Side-chain replacements in a minibinder against 2-C-methyl-D-erythritol 2,4-cyclodiphosphate synthase

The target is bacterial 2-C-methyl-D-erythritol 2,4-cyclodiphosphate synthase.

Target sequence: MRIGTGYDLHRLVKGRRLVLGGVALPFEKGLDGHSDADVLVHAVCDALLGAAGLGDIGDHFPDTDARFKGVSSLLLLTETGRMLKEKGFFVVNIDATVLAQAPKLGAHKAAMAANMATALGIDAACVNVKATTTEGLDAVGRGEAMAAMSVALIIEEEARDSRGQGAG

Starting sequence of the 77-residue minibinder: MDFRMPRLFYRQMKEEPEFDKDITAEDLFNQLEFMAKALKTYDEEVAEFVKKFLEEAKAKGMTPEEILEEFEKRIKQ

Co-folded model of the target and the binder:
């Protein structure tokens, strides 16, 4: 078993759509970045890459690569999952938290989890999304940014085919 | 064929306002190629479908608008 963590933060700016976990949310601002700036998905990518010992999202999807201009972050997540499979890893579960003052995210968390699970080809029950404010404090509380954190657990293919059941 | 992944990626790609203004056919070709590569270990049949669509779009010299409209049409079944 291996664990990884991820963290990402993006500025909130006018003139961009707000996308979190692949869900487009009505709001006056959106997140700024090279891709669709989906801070939640980026944190999950980082957690998976970290668990696999493959570095971070910037190592694989640098802002200077025109191939990723405007690309859906869920496609980056699918590619991350493909890289893990190539190394003989399977995703067990993902827990993630969005830090945002507004808008309210509660009604959208299930769709965010489902989108990310679909992008990884895993059961939606394996992905959990939480949301919290920072109590009006710091850049997130002032509505200048959103952040996300994630933890991911992965297993090697041999460990998935447990010797406890087949070793007898 | 299971088009859930292509639909998920396409929906966001089309709806990005900054992207809509400046997208070239080459940008879309690069994204479709990346999509086919990323899908290969999940669903080889869908990955091949995306690759064949990309080859057709290049051969026909499709505009960005035509690429987006035709791709959506084919994956919305």
């Amino acid at each position: 078993m291996r664990i990884g963590t991820g963290y990402d933060l993006h500025r909130l700016v006018k003139g961009r759509r707000l996308v979190l976990g692949g869900v487009a949310l009505p709001f006056e601002k959106g997140l700024d970045g090279h891709s669709d700036a989906d801070v939640l998905v980026h944190a999950v990518c980082d957690a998976l890459l970290g668990a696999a010992g493959l570095g971070d999202i910037g190592d694989h999807f640098p802002d200077t690569d025109a191939r990723f201009k405007g690309v859906s972050s869920l496609l980056l997540l699918t590619e991350t999952g493909r890289m893990l499979k190539e190394k003989g890893f399977f995703v067990v579960n993902i827990d993630a938290t969005v830090l945002a003052q507004a808008p309210k995210l509660g009604a959208h968390k299930a769709a965010m989890a489902a989108n990310m699970a679909t992008a990884l080809g895993i059961d939606a029950a394996c992905v959990n999304v939480k949301a919290t404010t920072t109590e009006g404090l710091d850049a997130v509380g002032r509505g200048e940014a959103m952040a996300a954190m994630s933890v991911a657990l992965i297993i090697e293919e041999e460990a998935r085919d447990s010797r406890g059941q087949g070793a007898g | 064929m299971d088009f859930r992944m292509p639909r998920l990626f396409y929906r966001q790609m089309k709806e990005e306002p900054e992207f809509d203004k400046d997208i070239t056919a080459e940008d879309l070709f690069n994204q479709l190629e990346f999509m086919a590569k990323a899908l290969k270990t999940y669903d080889e049949e869908v990955a091949e479908f995306v690759k064949k669509f990309l080859e057709e779009a290049k051969a026909k010299g499709m505009t960005p608008e035509e690429i987006l409209e035709e791709f959506e049409k084919r994956i919305k079944q």

Every structure and outcome described here is computed, and none rests on a binding measurement.

The first round tests p.Ala38Leu in helix 2 of the binder, where the alanine rests against target Glu79. Predicted binding is much weaker than for the starting design. The leucine reaches target Leu75 and Thr78 as well as Glu79, but binder Phe34 loses target Leu76 and binder Asn30 loses target Arg67. The larger side chain probably wedges the helices apart, gaining local contact at the expense of the wider fit.

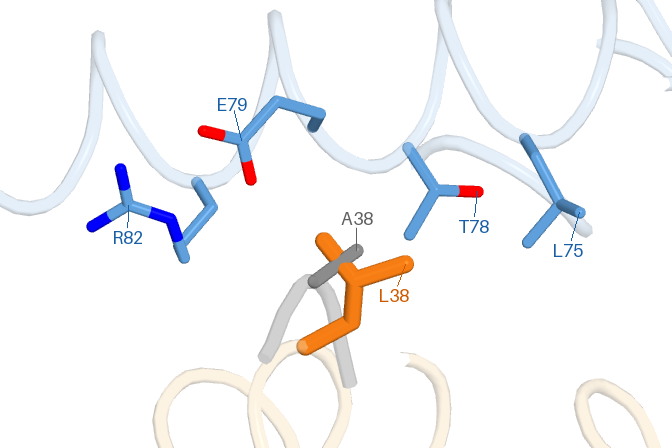
Replacement p.Ala38Leu beside target Leu75, Thr78, Glu79 and Arg82, with the old side chain in gray, the new one in orange and target residues in blue. Here and below, any dashes link polar atoms that lie close in one sampled model; the text follows the consensus of the predictions, so the two can differ.

Round 2 applies p.Leu8Ala to helix 1 of the starting design, where the leucine lies against target Leu74, Asn115 and Thr118. The replacement is predicted to be deleterious. Alanine keeps no stable contact with the target, and neighboring binder Phe9 loses its hold on target Thr78. A methyl group seems too short to cover the surface that leucine buries.

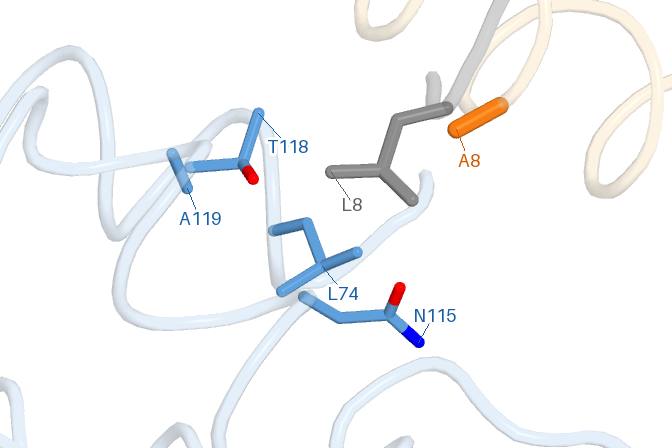
Replacement p.Leu8Ala with target Leu74, Asn115, Thr118 and Ala119.

In round 3, p.Tyr42Gln replaces a helix 2 tyrosine that hydrogen-bonds to the backbone of target Thr78 and Arg82 and nestles among these residues, Gly81, Lys85, Leu120 and Gly121. Predicted affinity is essentially unchanged, and the tyrosine stays. Glutamine forms hydrogen bonds to the backbone of target Ala119 and Gly121, while binder Arg4 and Ala38 pick up target Thr118 and Thr78, respectively. These new interactions may offset the loss of the ring.

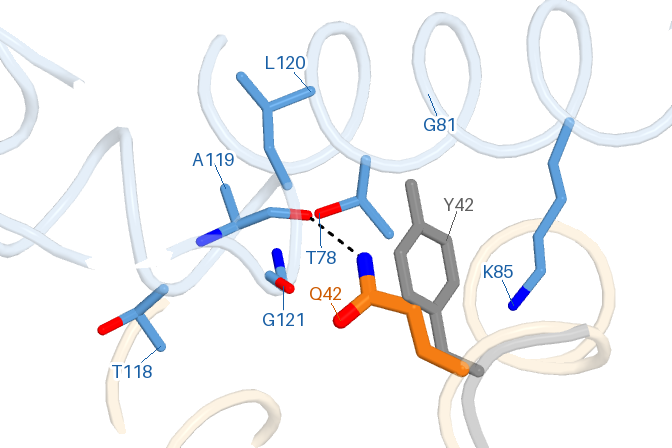
Replacement p.Tyr42Gln among target Thr78, Gly81, Lys85 and Thr118 to Gly121.

Round 4 examines p.Gln12Met in helix 1. The glutamine touches target Gly22 and Ser72 and donates a hydrogen bond to the Gly22 backbone. The change is predicted to be neutral and is not adopted. Methionine gives up that bond but keeps both neighbors and adds target Leu74, so nonpolar contact plausibly substitutes for the polar one. Gains and losses elsewhere may also cancel: binder Arg11 acquires a hydrogen bond to target Asn115, while binder Gln31 loses one to the backbone of target Lys69.

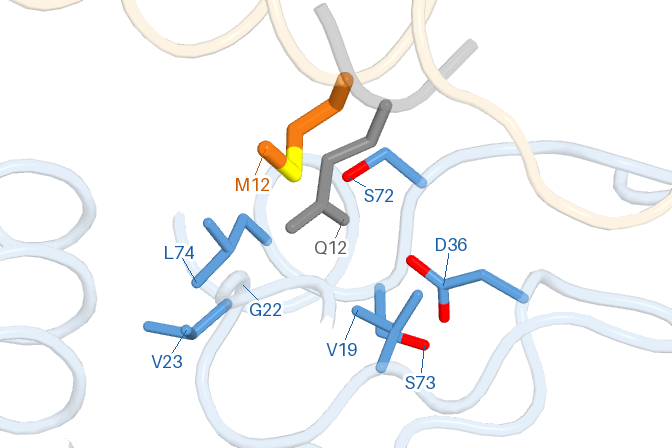
Replacement p.Gln12Met near target Gly22, Ser72 and Leu74.

With p.Ala38Glu, round 5 puts an acidic residue in place of the alanine that meets target Glu79. Predicted affinity decreases sharply. The binder can no longer be placed reliably on the target, so no new contacts can be assigned. Crowding is a likely cause, as with leucine, perhaps compounded by repulsion from Glu79.

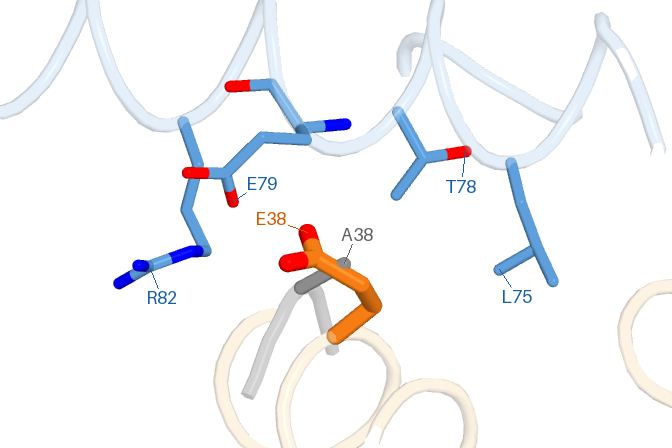
Replacement p.Ala38Glu with target Leu75, Thr78, Glu79 and Arg82.

Round 6 tries the shorter acid, p.Ala38Asp, at the same site opposite target Glu79. This is predicted to be strongly deleterious, and the starting design remains the best design so far. Again the arrangement of the complex is uncertain. Since one nonpolar and two acidic side chains all fare badly, the simplest inference is that there is little room for anything larger than alanine.

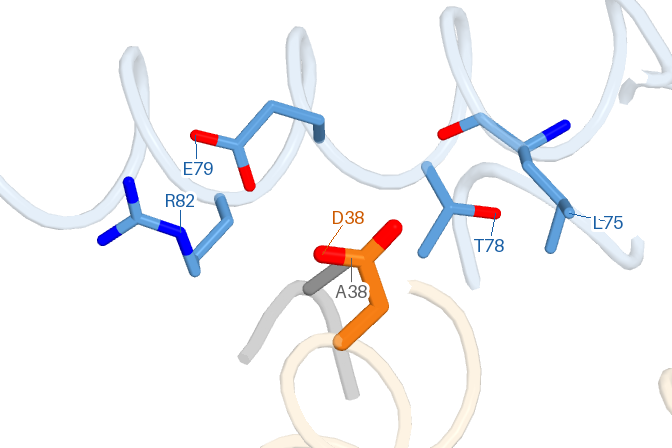
Replacement p.Ala38Asp with target Leu75, Thr78, Glu79 and Arg82.

Round 7 introduces p.Lys37His in helix 2, where the lysine holds its positive charge close to that of target Arg82. Predicted binding is stronger, and this variant becomes the best design so far. Histidine lies against Arg82 and hydrogen-bonds to it; in addition, binder Asp27 meets target Lys69 and binder Phe34 meets target Val71. Being mostly uncharged at neutral pH and able to accept a hydrogen bond, histidine probably turns a repulsive pairing into a favorable one.

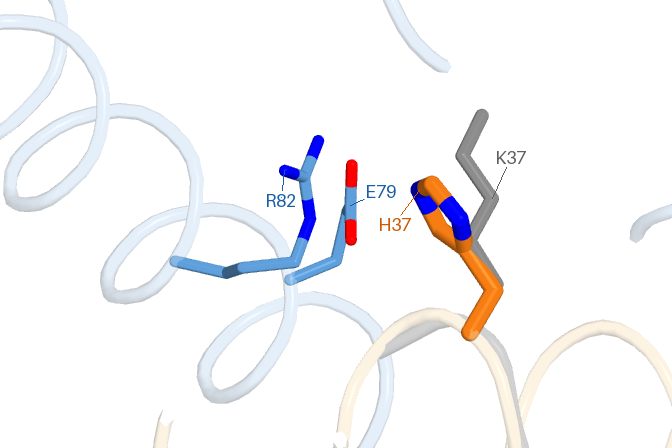
Replacement p.Lys37His beside target Glu79 and Arg82.

Working from the His37 design, round 8 tests p.Phe9Gln in helix 1. The phenylalanine ring sits on target Leu74, Leu75 and Thr78. A large decrease in predicted affinity follows. Glutamine retains only Leu75, and binder Leu8 parts from target Ala119. A polar amide is presumably a poor substitute for a broad nonpolar ring over this pair of target leucines.

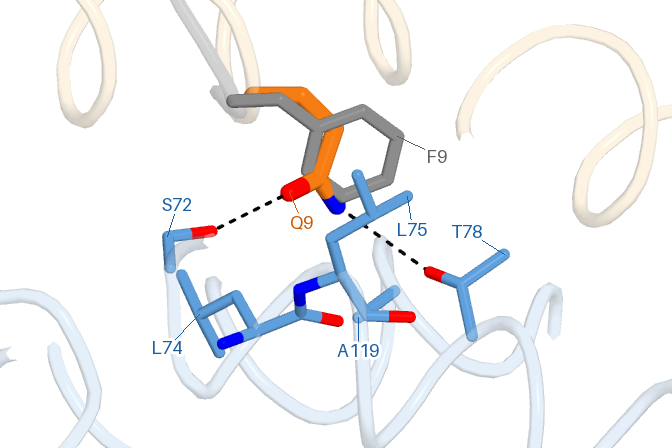
Replacement p.Phe9Gln among target Ser72, Leu74, Leu75, Thr78 and Ala119.

In round 9, p.Glu16Gln neutralizes a binder loop residue that only grazes target Arg17. Predicted binding is far weaker. No dependable model of the complex emerges, and the marginal contact of the original glutamate does not explain so large an effect.

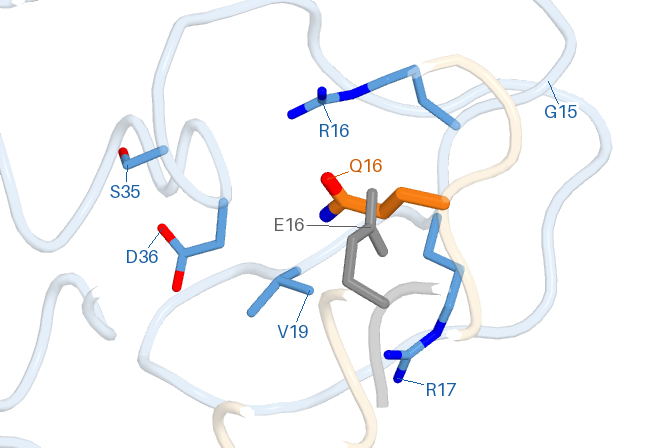
Replacement p.Glu16Gln, overlaid on the earlier design's pose, with target Arg16, Arg17, Val19 and Asp36.

Round 10 exchanges the same glutamate, at the edge of target Arg17, for an aromatic residue through p.Glu16Tyr. The replacement is predicted to be neutral and is not kept. Tyrosine likewise just brushes Arg17. Because it also removes the negative charge, loss of charge alone cannot account for the glutamine result.

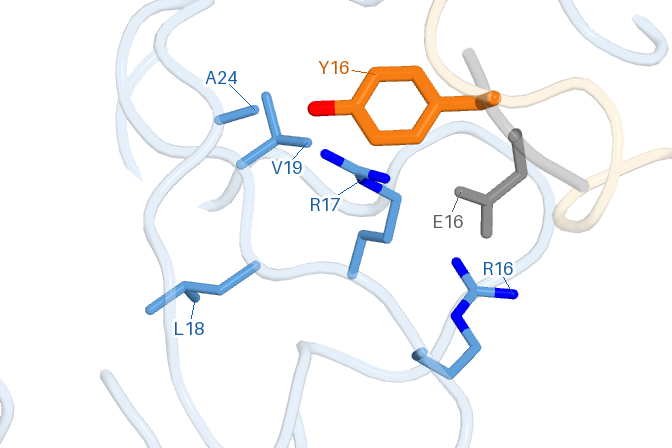
Replacement p.Glu16Tyr near target Arg16, Arg17, Leu18, Val19 and Ala24.

Round 11 reverses a charge in helix 1 with p.Arg4Glu, at an arginine in only faint contact with target Thr118. Predicted affinity holds about level, so the arginine remains. Glutamate settles more closely against Thr118 but forms no salt bridge, which suggests that the sign of the charge matters little here.

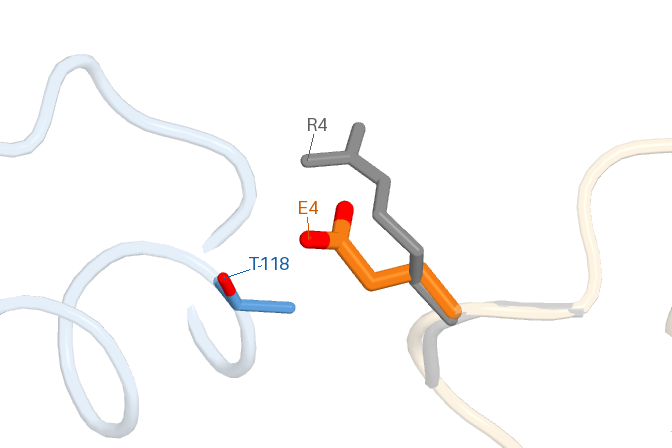
Replacement p.Arg4Glu beside target Thr118.

The replacement in round 12 is p.Glu15Gln. This helix 1 glutamate engages target Arg17 through both a salt bridge and a hydrogen bond from its own backbone. There is no appreciable change in predicted binding, and the variant is set aside. Glutamine preserves the backbone bond while losing the salt bridge. The ion pair therefore appears to contribute little, as is common when water competes for the charges.

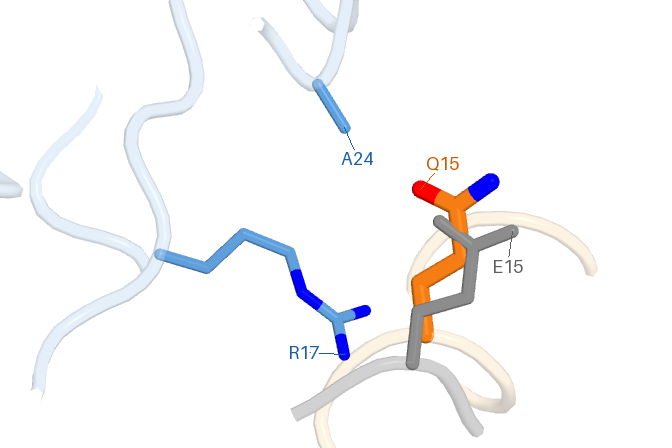
Replacement p.Glu15Gln with target Arg17 and Ala24.

Round 13 applies p.Asp22Ser to a binder loop aspartate that scarcely reaches target Lys69. The predicted effect is neutral, leaving the His37 design as the best design so far. Serine has no persistent partner on the target, and there was probably little interaction to lose.

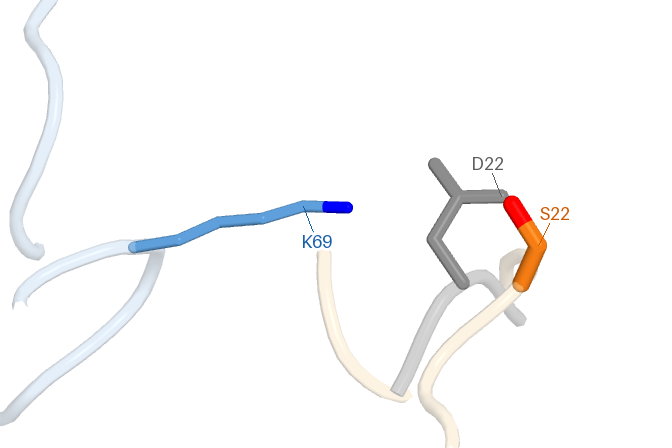
Replacement p.Asp22Ser near target Lys69.

In round 14, p.Thr41Gly removes a helix 2 side chain that leans on target Arg82. Predicted affinity increases, and the variant carrying both His37 and Gly41 becomes the best design so far. Glycine makes only glancing contact with target Arg82 and Lys85, so no new interaction explains the gain. One possibility is that removing the branched threonine eases crowding around Arg82, enough to outweigh the usual cost of glycine in a helix.

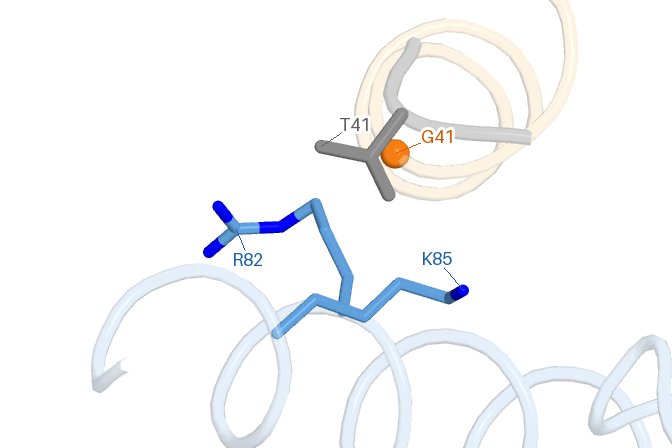
Replacement p.Thr41Gly beside target Arg82 and Lys85.

Round 15 makes p.Leu8Asn in this new background, where the helix 1 leucine touches target Leu74, Asn115, Thr118 and Ala119. Predicted binding is weaker. Asparagine keeps Leu74 and hydrogen-bonds to the Asn115 backbone, but no longer covers Thr118 or Ala119. Binder Met5 also shifts from target Thr78 to Thr118, and binder Phe34 loses target Val71. Taken with the alanine result, this suggests that the site needs nonpolar bulk, for which a hydrogen bond does not compensate.

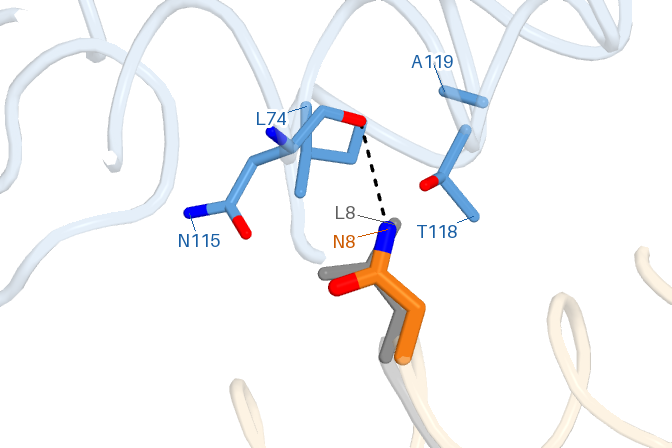
Replacement p.Leu8Asn with target Leu74, Asn115, Thr118 and Ala119.

Round 16 tests p.Met5Arg in helix 1, where the methionine contacts target Thr78 and Ala119. The change is predicted to be neutral and is not carried forward. Arginine instead lies along target Thr118 and hydrogen-bonds to its backbone, while binder Leu8 loses target Ala119. The long, flexible side chain seems to trade one set of contacts for another of similar value.

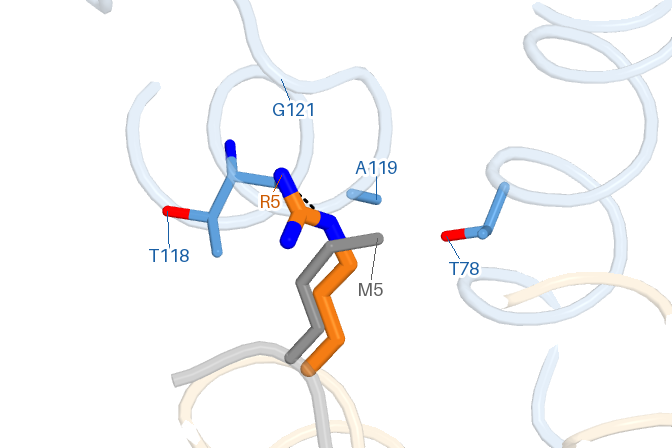
Replacement p.Met5Arg among target Thr78, Thr118, Ala119 and Gly121.

Round 17 revisits p.Ala38Leu with binder His37 and Gly41 in place and the alanine now touching target Thr78 and Glu79. Predicted affinity decreases steeply, and the alanine is retained. Leucine again adds target Leu75, but binder Phe9 loses target Leu74, and the salt bridges from binder Glu15 to target Arg17 and from binder Asp27 to target Lys69 disappear. Although binder Met5 and Gln12 gain contacts, such scattered changes suggest that bulk here displaces the binder as a whole.

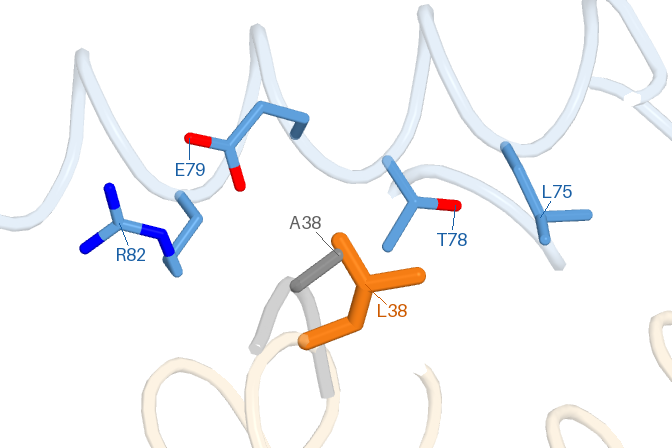
Replacement p.Ala38Leu beside target Leu75, Thr78, Glu79 and Arg82.

The best design overall is p.Lys37His + p.Thr41Gly. Its predicted binding is much stronger than that of the starting design, and its interface is modelled with confidence.

Final sequence: MDFRMPRLFYRQMKEEPEFDKDITAEDLFNQLEFMAHALKGYDEEVAEFVKKFLEEAKAKGMTPEEILEEFEKRIKQ

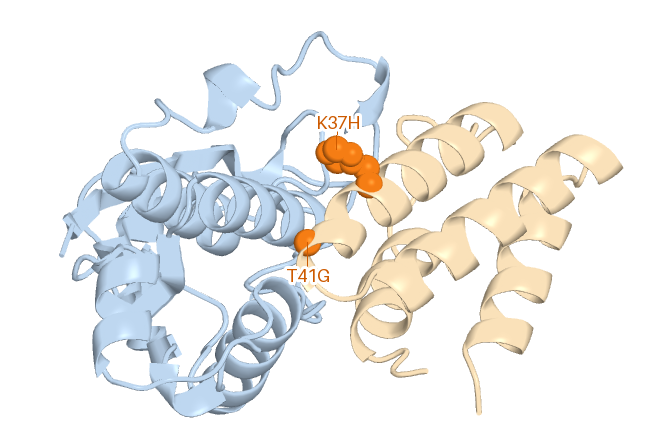
The whole final complex, with the target in pale blue, the binder in pale orange and the replaced residues His37 and Gly41 as orange spheres.

The predictions favor a binder that lays two helices closely over the target surface around Leu74, Leu75 and Thr78. In helix 1, binder positions 8 and 9 call for large nonpolar side chains, here leucine and phenylalanine; shortening the first or making either polar weakens predicted binding. In helix 2, position 38 should stay as small as alanine, avoiding leucine and the acids. Near target Arg82, the predictions prefer a hydrogen-bonding histidine to a positive lysine at binder position 37, and glycine to threonine at position 41. In the final model, that histidine bonds to target Glu79 as well. Binder Phe34 and Met35 also cover target Leu75, and binder Asp27 and Gln31 engage target Lys69, but these positions are untested.

Binder positions 5, 12 and 42 each tolerate a replacement that offers alternative contacts, and the original charges at positions 4, 15 and 22 appear dispensable. Loop position 16 warrants caution, since tyrosine is predicted to be neutral there and glutamine strongly deleterious, for no evident reason. Above all, the predictions favor keeping the nonpolar contacts of helix 1, leaving helix 2 room to approach closely, and avoiding a positive charge beside target Arg82.